User: The target is a DUF493 domain-containing protein from Nautilia sp.: MEKNQEAKINYPCEWEFCVFGKDKEKLHDAIKECLPNHFDHKHSKSHKSFHSQKAKVIVNSEEERNELYKKLQEHPEVKFIL

The starting design is an 82-residue minibinder: SDEDEILEKILKIITQVVRPVIFDDPEIRNEITDAIEKFMDADDAKELAEELIEIFEKYAKQSKEYKKAAKELKKLLKELDQ

Folding the sequences together gives this model.
């Protein structure tokens, strides 16, 4: 049980990462590398030098969610994560 | 371009100021990602910043980080008035 009073996330849950990068194909590959069990991988939008893509994962805990965020954040092709 | 530069500043504010809190609340996170994707179609960074300020103020009671993000975005808008 997460003991948060205002934002309650019950695990396991679906989590969608929205990631931004400068190279559409390399960003796609980064998601496959960092999130090997992802599903519903979508190219969302592109604007000049930025591309966004979304991917869902099942996460079993806040710790797992934060681990995946860290993997994405450390990848050189991922410039921003939401 | 100026719009890309402004977007990068907005993304830094979002990821540096509110990152942990955003991960705990998917509702505001979804509103933020939708606003950014709308910007990618419309190419209006001032409109994006204004929309994000409204979003962060809507959720400001939940976290001081959202209130801080709105303040930083308002500061950015003032700098853009040249």
């Amino acid at each position: 049980m997460e003991k948060n009073q205002e934002a309650k996330i019950n695990y396991p849950c679906e989590w969608e990462f929205c990631v931004f990068g400068k190279d559409k194909e390399k960003l796609h590959d980064a998601i496959k590398e960092c999130l090997p069990n992802h599903f519903d991988h979508k190219h969302s939008k592109s604007h000049k030098s930025f591309h966004s893509q979304k991917a869902k994962v099942i996460v079993n805990s806040e710790e797992e969610r934060n681990e995946l965020y860290k993997k994405l954040q450390e990848h050189p092709e991922v410039k921003f994560i939401l | 371009s100026d719009e890309d530069e402004i977007l990068e500043k907005i993304l830094k504010i979002i990821t540096q100021v509110v990152r942990p809190v955003i991960f705990d609340d998917p509702e505001i996170r979804n509103e933020i990602t939708d606003a950014i994707e709308k910007f990618m179609d419309a190419d209006d960074a001032k409109e994006l910043a204004e929309e994000l300020i409204e979003i962060f103020e809507k959720y400001a009671k939940q976290s001081k980080e959202y209130k801080k993000a709105a303040k930083e975005l308002k500061k950015l808008l003032k700098e853009l008035d040249q």

Where do they meet?

Reply: The binder's first two helices cover target strands bearing Trp15, Cys18, Phe20, His47, Phe50, Phe80 and Leu82, and reach Arg65 and Tyr69 on a target helix. All structures and outcomes here are computed, not measured.

User: Binder Leu11 touches target Phe80, and binder Met40 touches Phe20, Lys45, His47 and Ser52. Do L11F and M40I undermine the parent, meaning the best design so far?

Reply: No, predicted binding keeps pace, and a tie leaves the parent in place. Both new side chains reach target Phe50, but Ile40 gives up Lys45 and Ser52, perhaps an even trade.

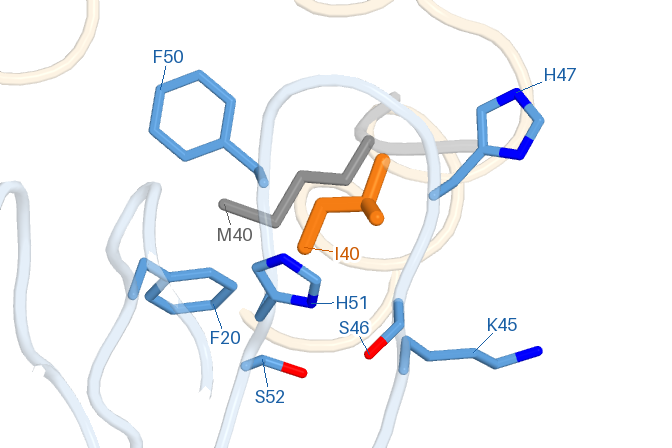
M40I near target Phe20, His47 and Phe50, with the old side chain gray, the new orange and target residues blue. Here and below, any dashes link polar atoms that lie close in one sampled model; only those that persist from model to model count as bonds in the text.

User: Binder Phe23 rests against target Trp15, Arg65 and Tyr69. Imagine F23N with M40K: how would affinity compare?

Reply: It is predicted to be comparable. Asn23 keeps only target Trp15 and Lys40 finds no lasting partner, so the contacts don't explain this tolerance.

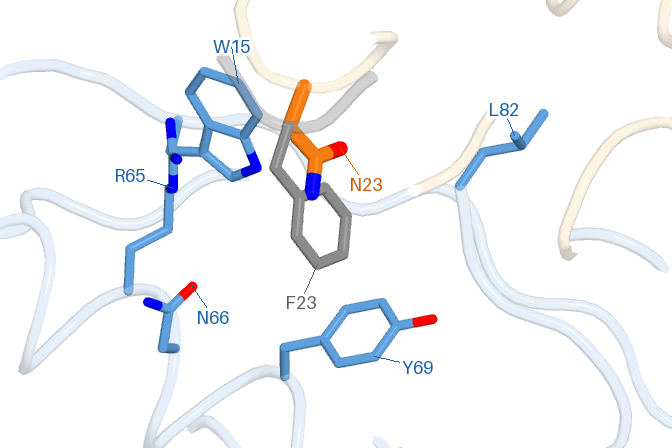
F23N beside target Trp15, Arg65 and Tyr69.

User: Binder Arg29 touches target Trp15 and Leu82 and hydrogen-bonds to the backbone of Glu16 and Leu82. Is F23A with R29Q affinity-enhancing or affinity-reducing?

Reply: It is expected to be neither. Ala23 retains a backbone hydrogen bond to target Arg65, and Gln29 still meets Leu82, which may suffice.

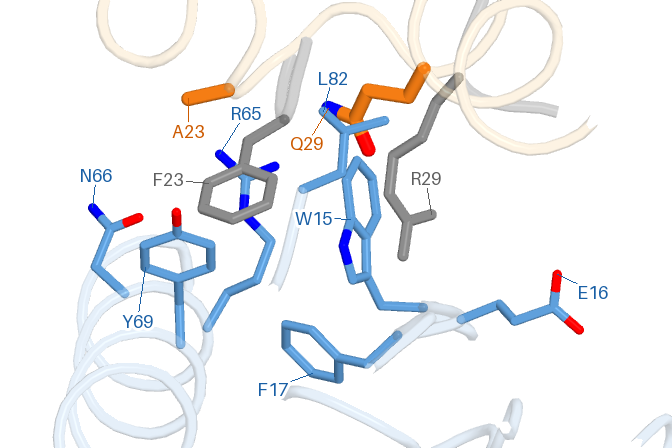
F23A and R29Q near target Trp15, Arg65 and Leu82.

User: Asp43, in a binder loop, hydrogen-bonds to target His47 and pairs with Lys48. Do M40R and D43T undermine binding?

Reply: No, it holds level in the prediction. Thr43 lets go, while Arg40 lies against target Lys45 and makes a backbone hydrogen bond to His47, possibly compensating.

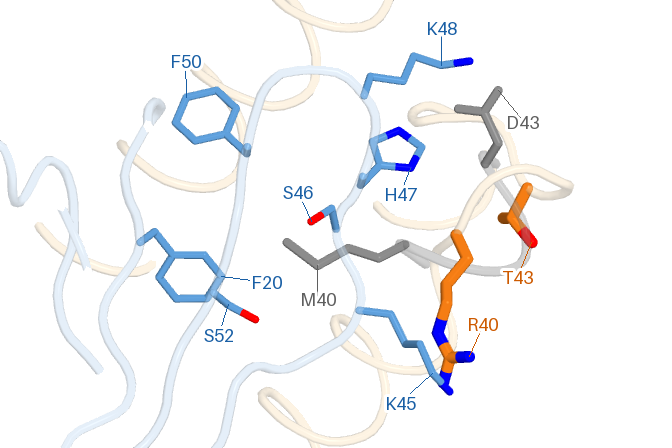
M40R and D43T near target Lys45, His47 and Lys48.

User: In binder helix 2, Pro26 has no stable contact and Thr33 touches target Cys18. How would a version with P26V and T33I compare?

Reply: Its predicted affinity is higher, and it becomes the parent. Val26 reaches target Trp15, and Ile33 spans Cys18 and Leu82. Both plausibly bury more nonpolar surface, though neither mutation is isolated.

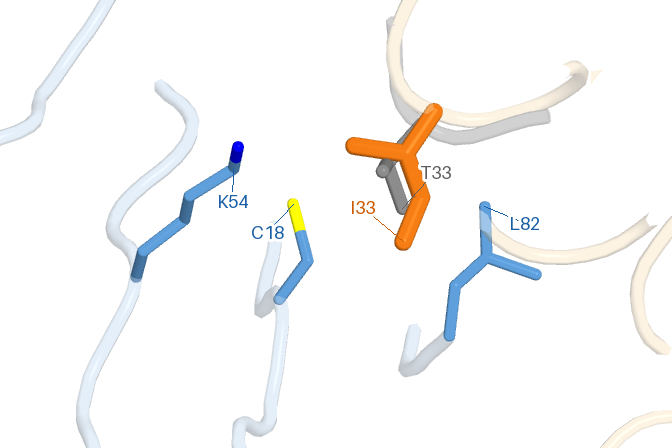
T33I beside target Cys18, Lys54 and Leu82.

User: Binder Phe23 now also touches target Phe17 and Leu82, while Met40 lies along the strand residues around target His47. Should F23M with M40F enhance or reduce affinity?

Reply: The pair is expected to enhance it and is carried forward. Met23 keeps target Arg65 and Tyr69, while Phe40 adds Phe20 and Phe50. A ring probably suits those aromatic neighbours, but the credit may be shared.

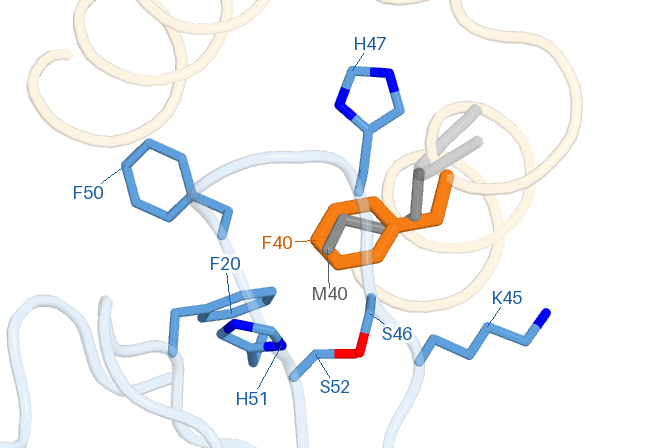
M40F among target Phe20, His47 and Phe50.

User: Binder Ile36 touches target Phe20, and Asp41 forms a salt bridge with target Lys45. Do I36L and D41K undermine the new parent?

Reply: Yes, predicted binding weakens. Leu36 still meets Phe20, but Lys41 only grazes Lys45. Replacing an attraction with like charges is the likelier cause.

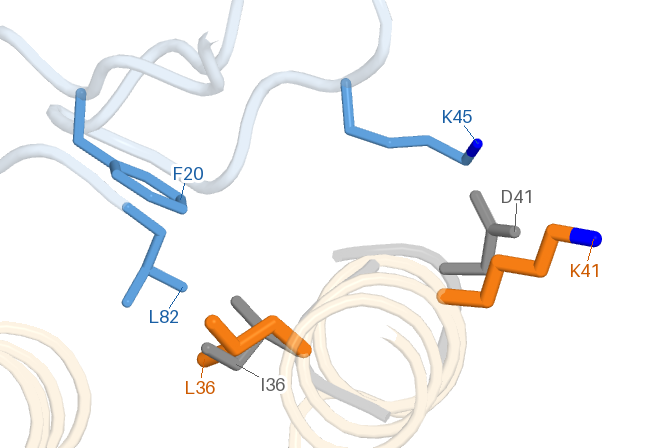
I36L and D41K near target Phe20 and Lys45.

User: Binder Glu8 pairs with target Lys22 and touches Phe50 and Phe80, while Val26 sits on Trp15. What if the next step is E8W with V26W?

Reply: Modelled affinity is far lower. Trp8 contacts target Lys22, Phe50 and Lys79 without the salt bridge, Trp26 leaves Trp15, and binder Asp4 loses hydrogen bonds. Tryptophan may be too bulky at either site.

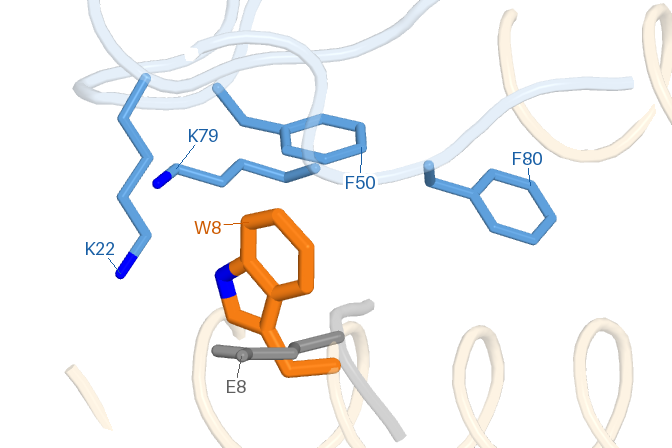
E8W among target Lys22, Phe50, Lys79 and Phe80.

User: Binder Ser1 brushes target Lys48, and Met23 lies against Arg65 and Tyr69. Is S1V with M23Y enhancing or reducing?

Reply: It is expected to be reducing. Val1 has no steady partner and Tyr23 keeps methionine's contacts, so the cause is unclear.

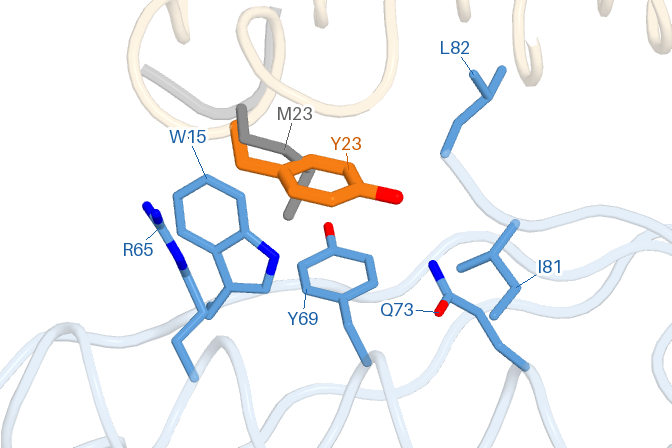
M23Y beside target Trp15, Arg65 and Tyr69.

User: Binder Asp24 pairs with target Arg65 near the like-charged Glu62, and Phe40 nestles by Phe20 and Phe50. Do D24F and F40L undermine that?

Reply: No, computed binding keeps pace, and the parent stays. Leu40 loses both target rings but gains a backbone hydrogen bond to His47, while Phe24 leans on Glu62. Relief of charge repulsion might offset the losses.

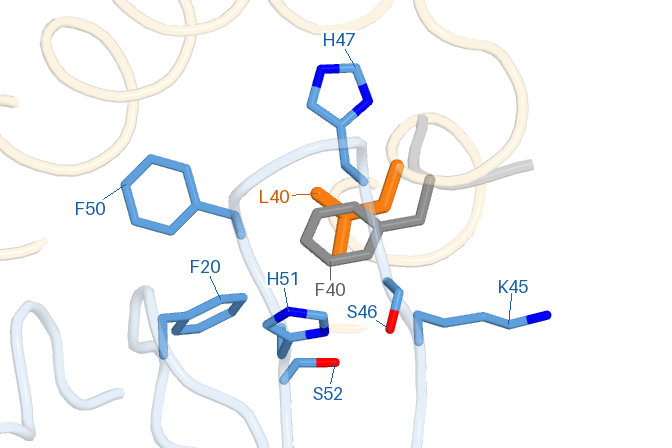
F40L near target Phe20, Lys45 and His47.

User: Binder Leu11 now touches target Phe20, Phe50 and Phe80, and Asp43 still holds His47 and Lys48. How would a version with L11F and D43L compare?

Reply: Its predicted affinity is much lower. Phe11 loses target Phe20, Leu43 disengages, and binder Asp4 loses hydrogen bonds. L11F and D43T are each tolerated in earlier pairs, so the cost may depend on this parent or on leucine at 43.

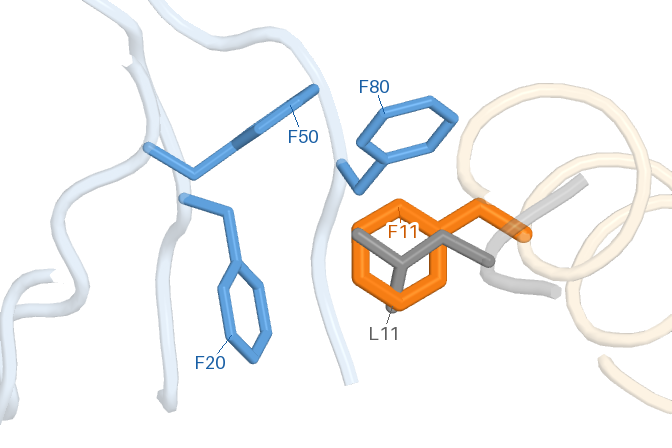
L11F among target Phe20, Phe50 and Phe80.

User: Binder Glu3 skims target His47, while Arg29 holds Trp15 and the backbone of Glu16 and Leu82. Would E3S with R29F enhance or reduce affinity?

Reply: A reduction is expected. Ser3 gains a hydrogen bond to target Lys48, but Phe29 merely touches Leu82. Its ring cannot replace arginine's hydrogen bonds, which may matter in this parent, although R29Q is tolerated earlier.

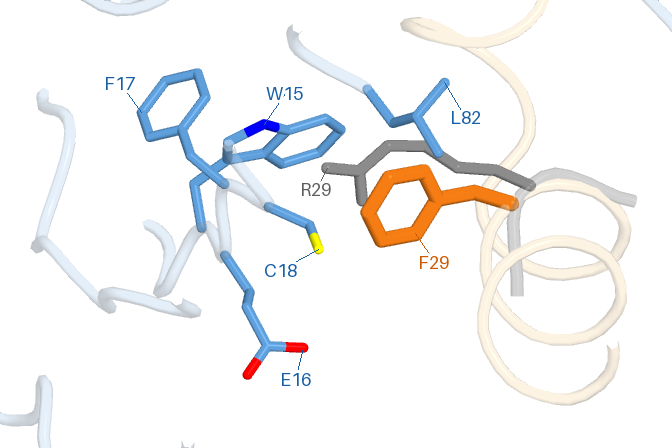
R29F near target Trp15, Glu16 and Leu82.

User: Binder Ile33 covers target Cys18 and Leu82, one helical turn from Arg29. Do R29P and I33K undermine the parent?

Reply: Yes, severely, in the prediction. Neither new residue keeps a steady contact, and the binder shifts on the target. Proline probably distorts helix 2, and lysine brings charge to a nonpolar patch.

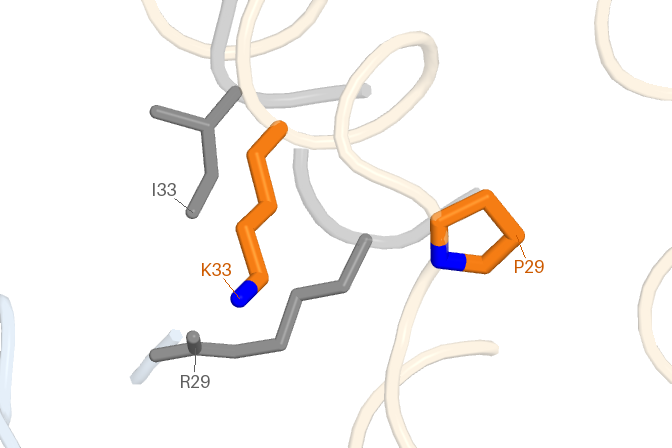
R29P and I33K, with the old binder overlaid on the new pose and no target residue close enough to draw.

User: Binder Ile14 just reaches target Leu82, and Met23 rests on Arg65 and Tyr69. Imagine I14Q with M23Q: what happens to affinity?

Reply: It is predicted to fall sharply. Gln23 keeps only the backbone hydrogen bond to target Arg65, and Gln14 remains marginal. Since polar Asn23 is tolerated earlier, Gln14 may be disturbing the binder's own packing.

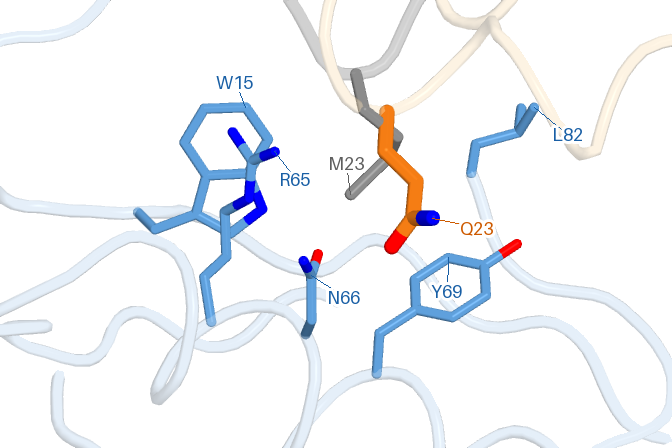
M23Q beside target Trp15, Arg65 and Tyr69.

User: Binder Arg29 and Ile33 both engage target Leu82. Is R29Y with I33T enhancing or reducing?

Reply: It is expected to be strongly reducing. Tyr29 hydrogen-bonds to the backbone of target Leu82 but loses Trp15 and Glu16, and Thr33 loses Cyst18's neighbourhood, leaving Cys18 untouched. Loosening two adjacent holds may compound the damage.

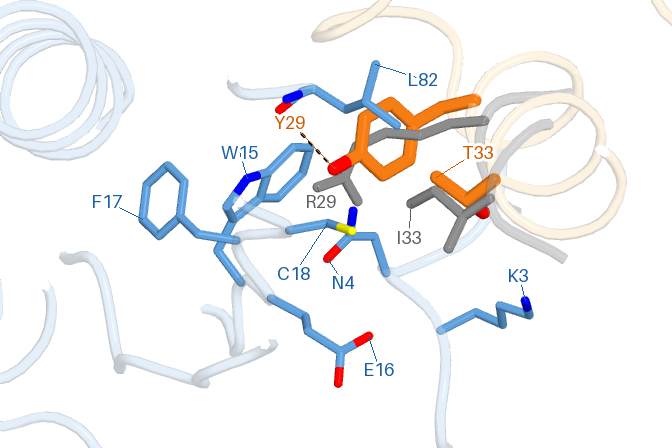
R29Y and I33T near target Trp15, Glu16, Cys18 and Leu82.

User: Binder Glu3 hardly meets target His47, and Leu73, in binder helix 4, has no stable target contact. Do E3F and L73F undermine the parent?

Reply: No, they build on its predicted binding, and both are kept. Phe3 lies against target His47 and Lys48, plausibly extending the buried surface. Phe73 stays off the interface, though it could help indirectly.

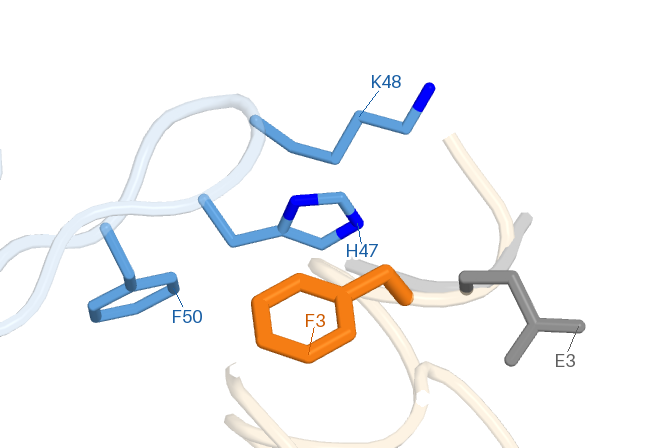
E3F beside target His47, Lys48 and Phe50.

User: Binder Asp4 hydrogen-bonds to target Ser49's side chain and backbone and touches Phe50, while Asp43 bonds to His47. How would D4M with D43Q compare?

Reply: Predicted affinity is far lower. Gln43 preserves its contacts, whereas Met4 touches target His47 and Phe50 without bonding to Ser49. That points to the loss of Asp4, without proving it.

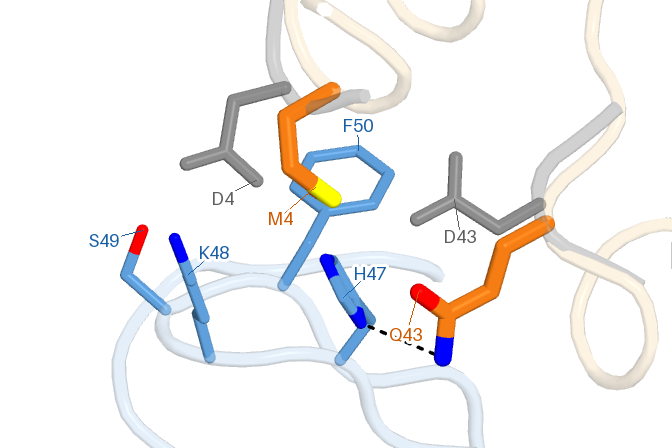
D4M and D43Q near target His47, Ser49 and Phe50.

User: Which design is best overall?

Reply: The one carrying E3F, F23M, P26V, T33I, M40F and L73F. It has a confidently modelled interface and is predicted to bind far better than the start: SDFDEILEKILKIITQVVRPVIMDDVEIRNEIIDAIEKFFDADDAKELAEELIEIFEKYAKQSKEYKKAAKEFKKLLKELDQ

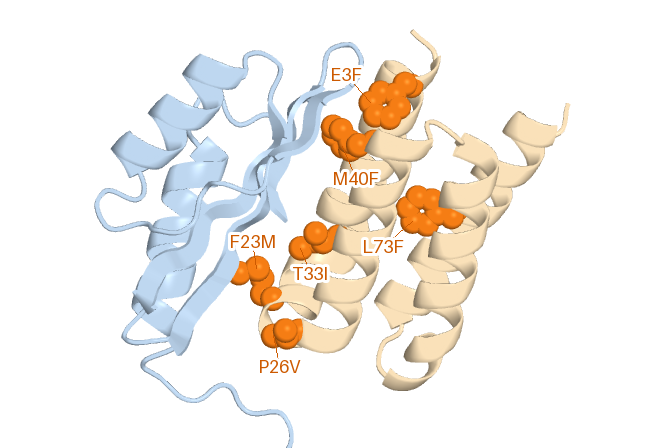
The final complex, with the target pale blue, the binder pale orange and mutated side chains as orange spheres.

User: What does this target want from a binder?

Reply: The predictions favor nonpolar cover for its strands: binder Val26 on target Trp15, Ile33 on Cys18 and Leu82, Leu11 and Ile36 on Phe20, and Phe3 on His47 and Lys48. Binder Met23 and Phe40 fit well, though both positions tolerate some alternatives. Around that core, they favor polar partners: binder Asp4 for target Ser49, Glu8 for Lys22, Asp41 for Lys45, and Arg29 for the backbone of Glu16 and Leu82.

They disfavor tryptophans at binder positions 8 and 26, proline or aromatics at 29, polar residues at 14 and 33, positive charge at 41, and methionine at 4. Because the mutations come in pairs, each single-position preference remains an inference.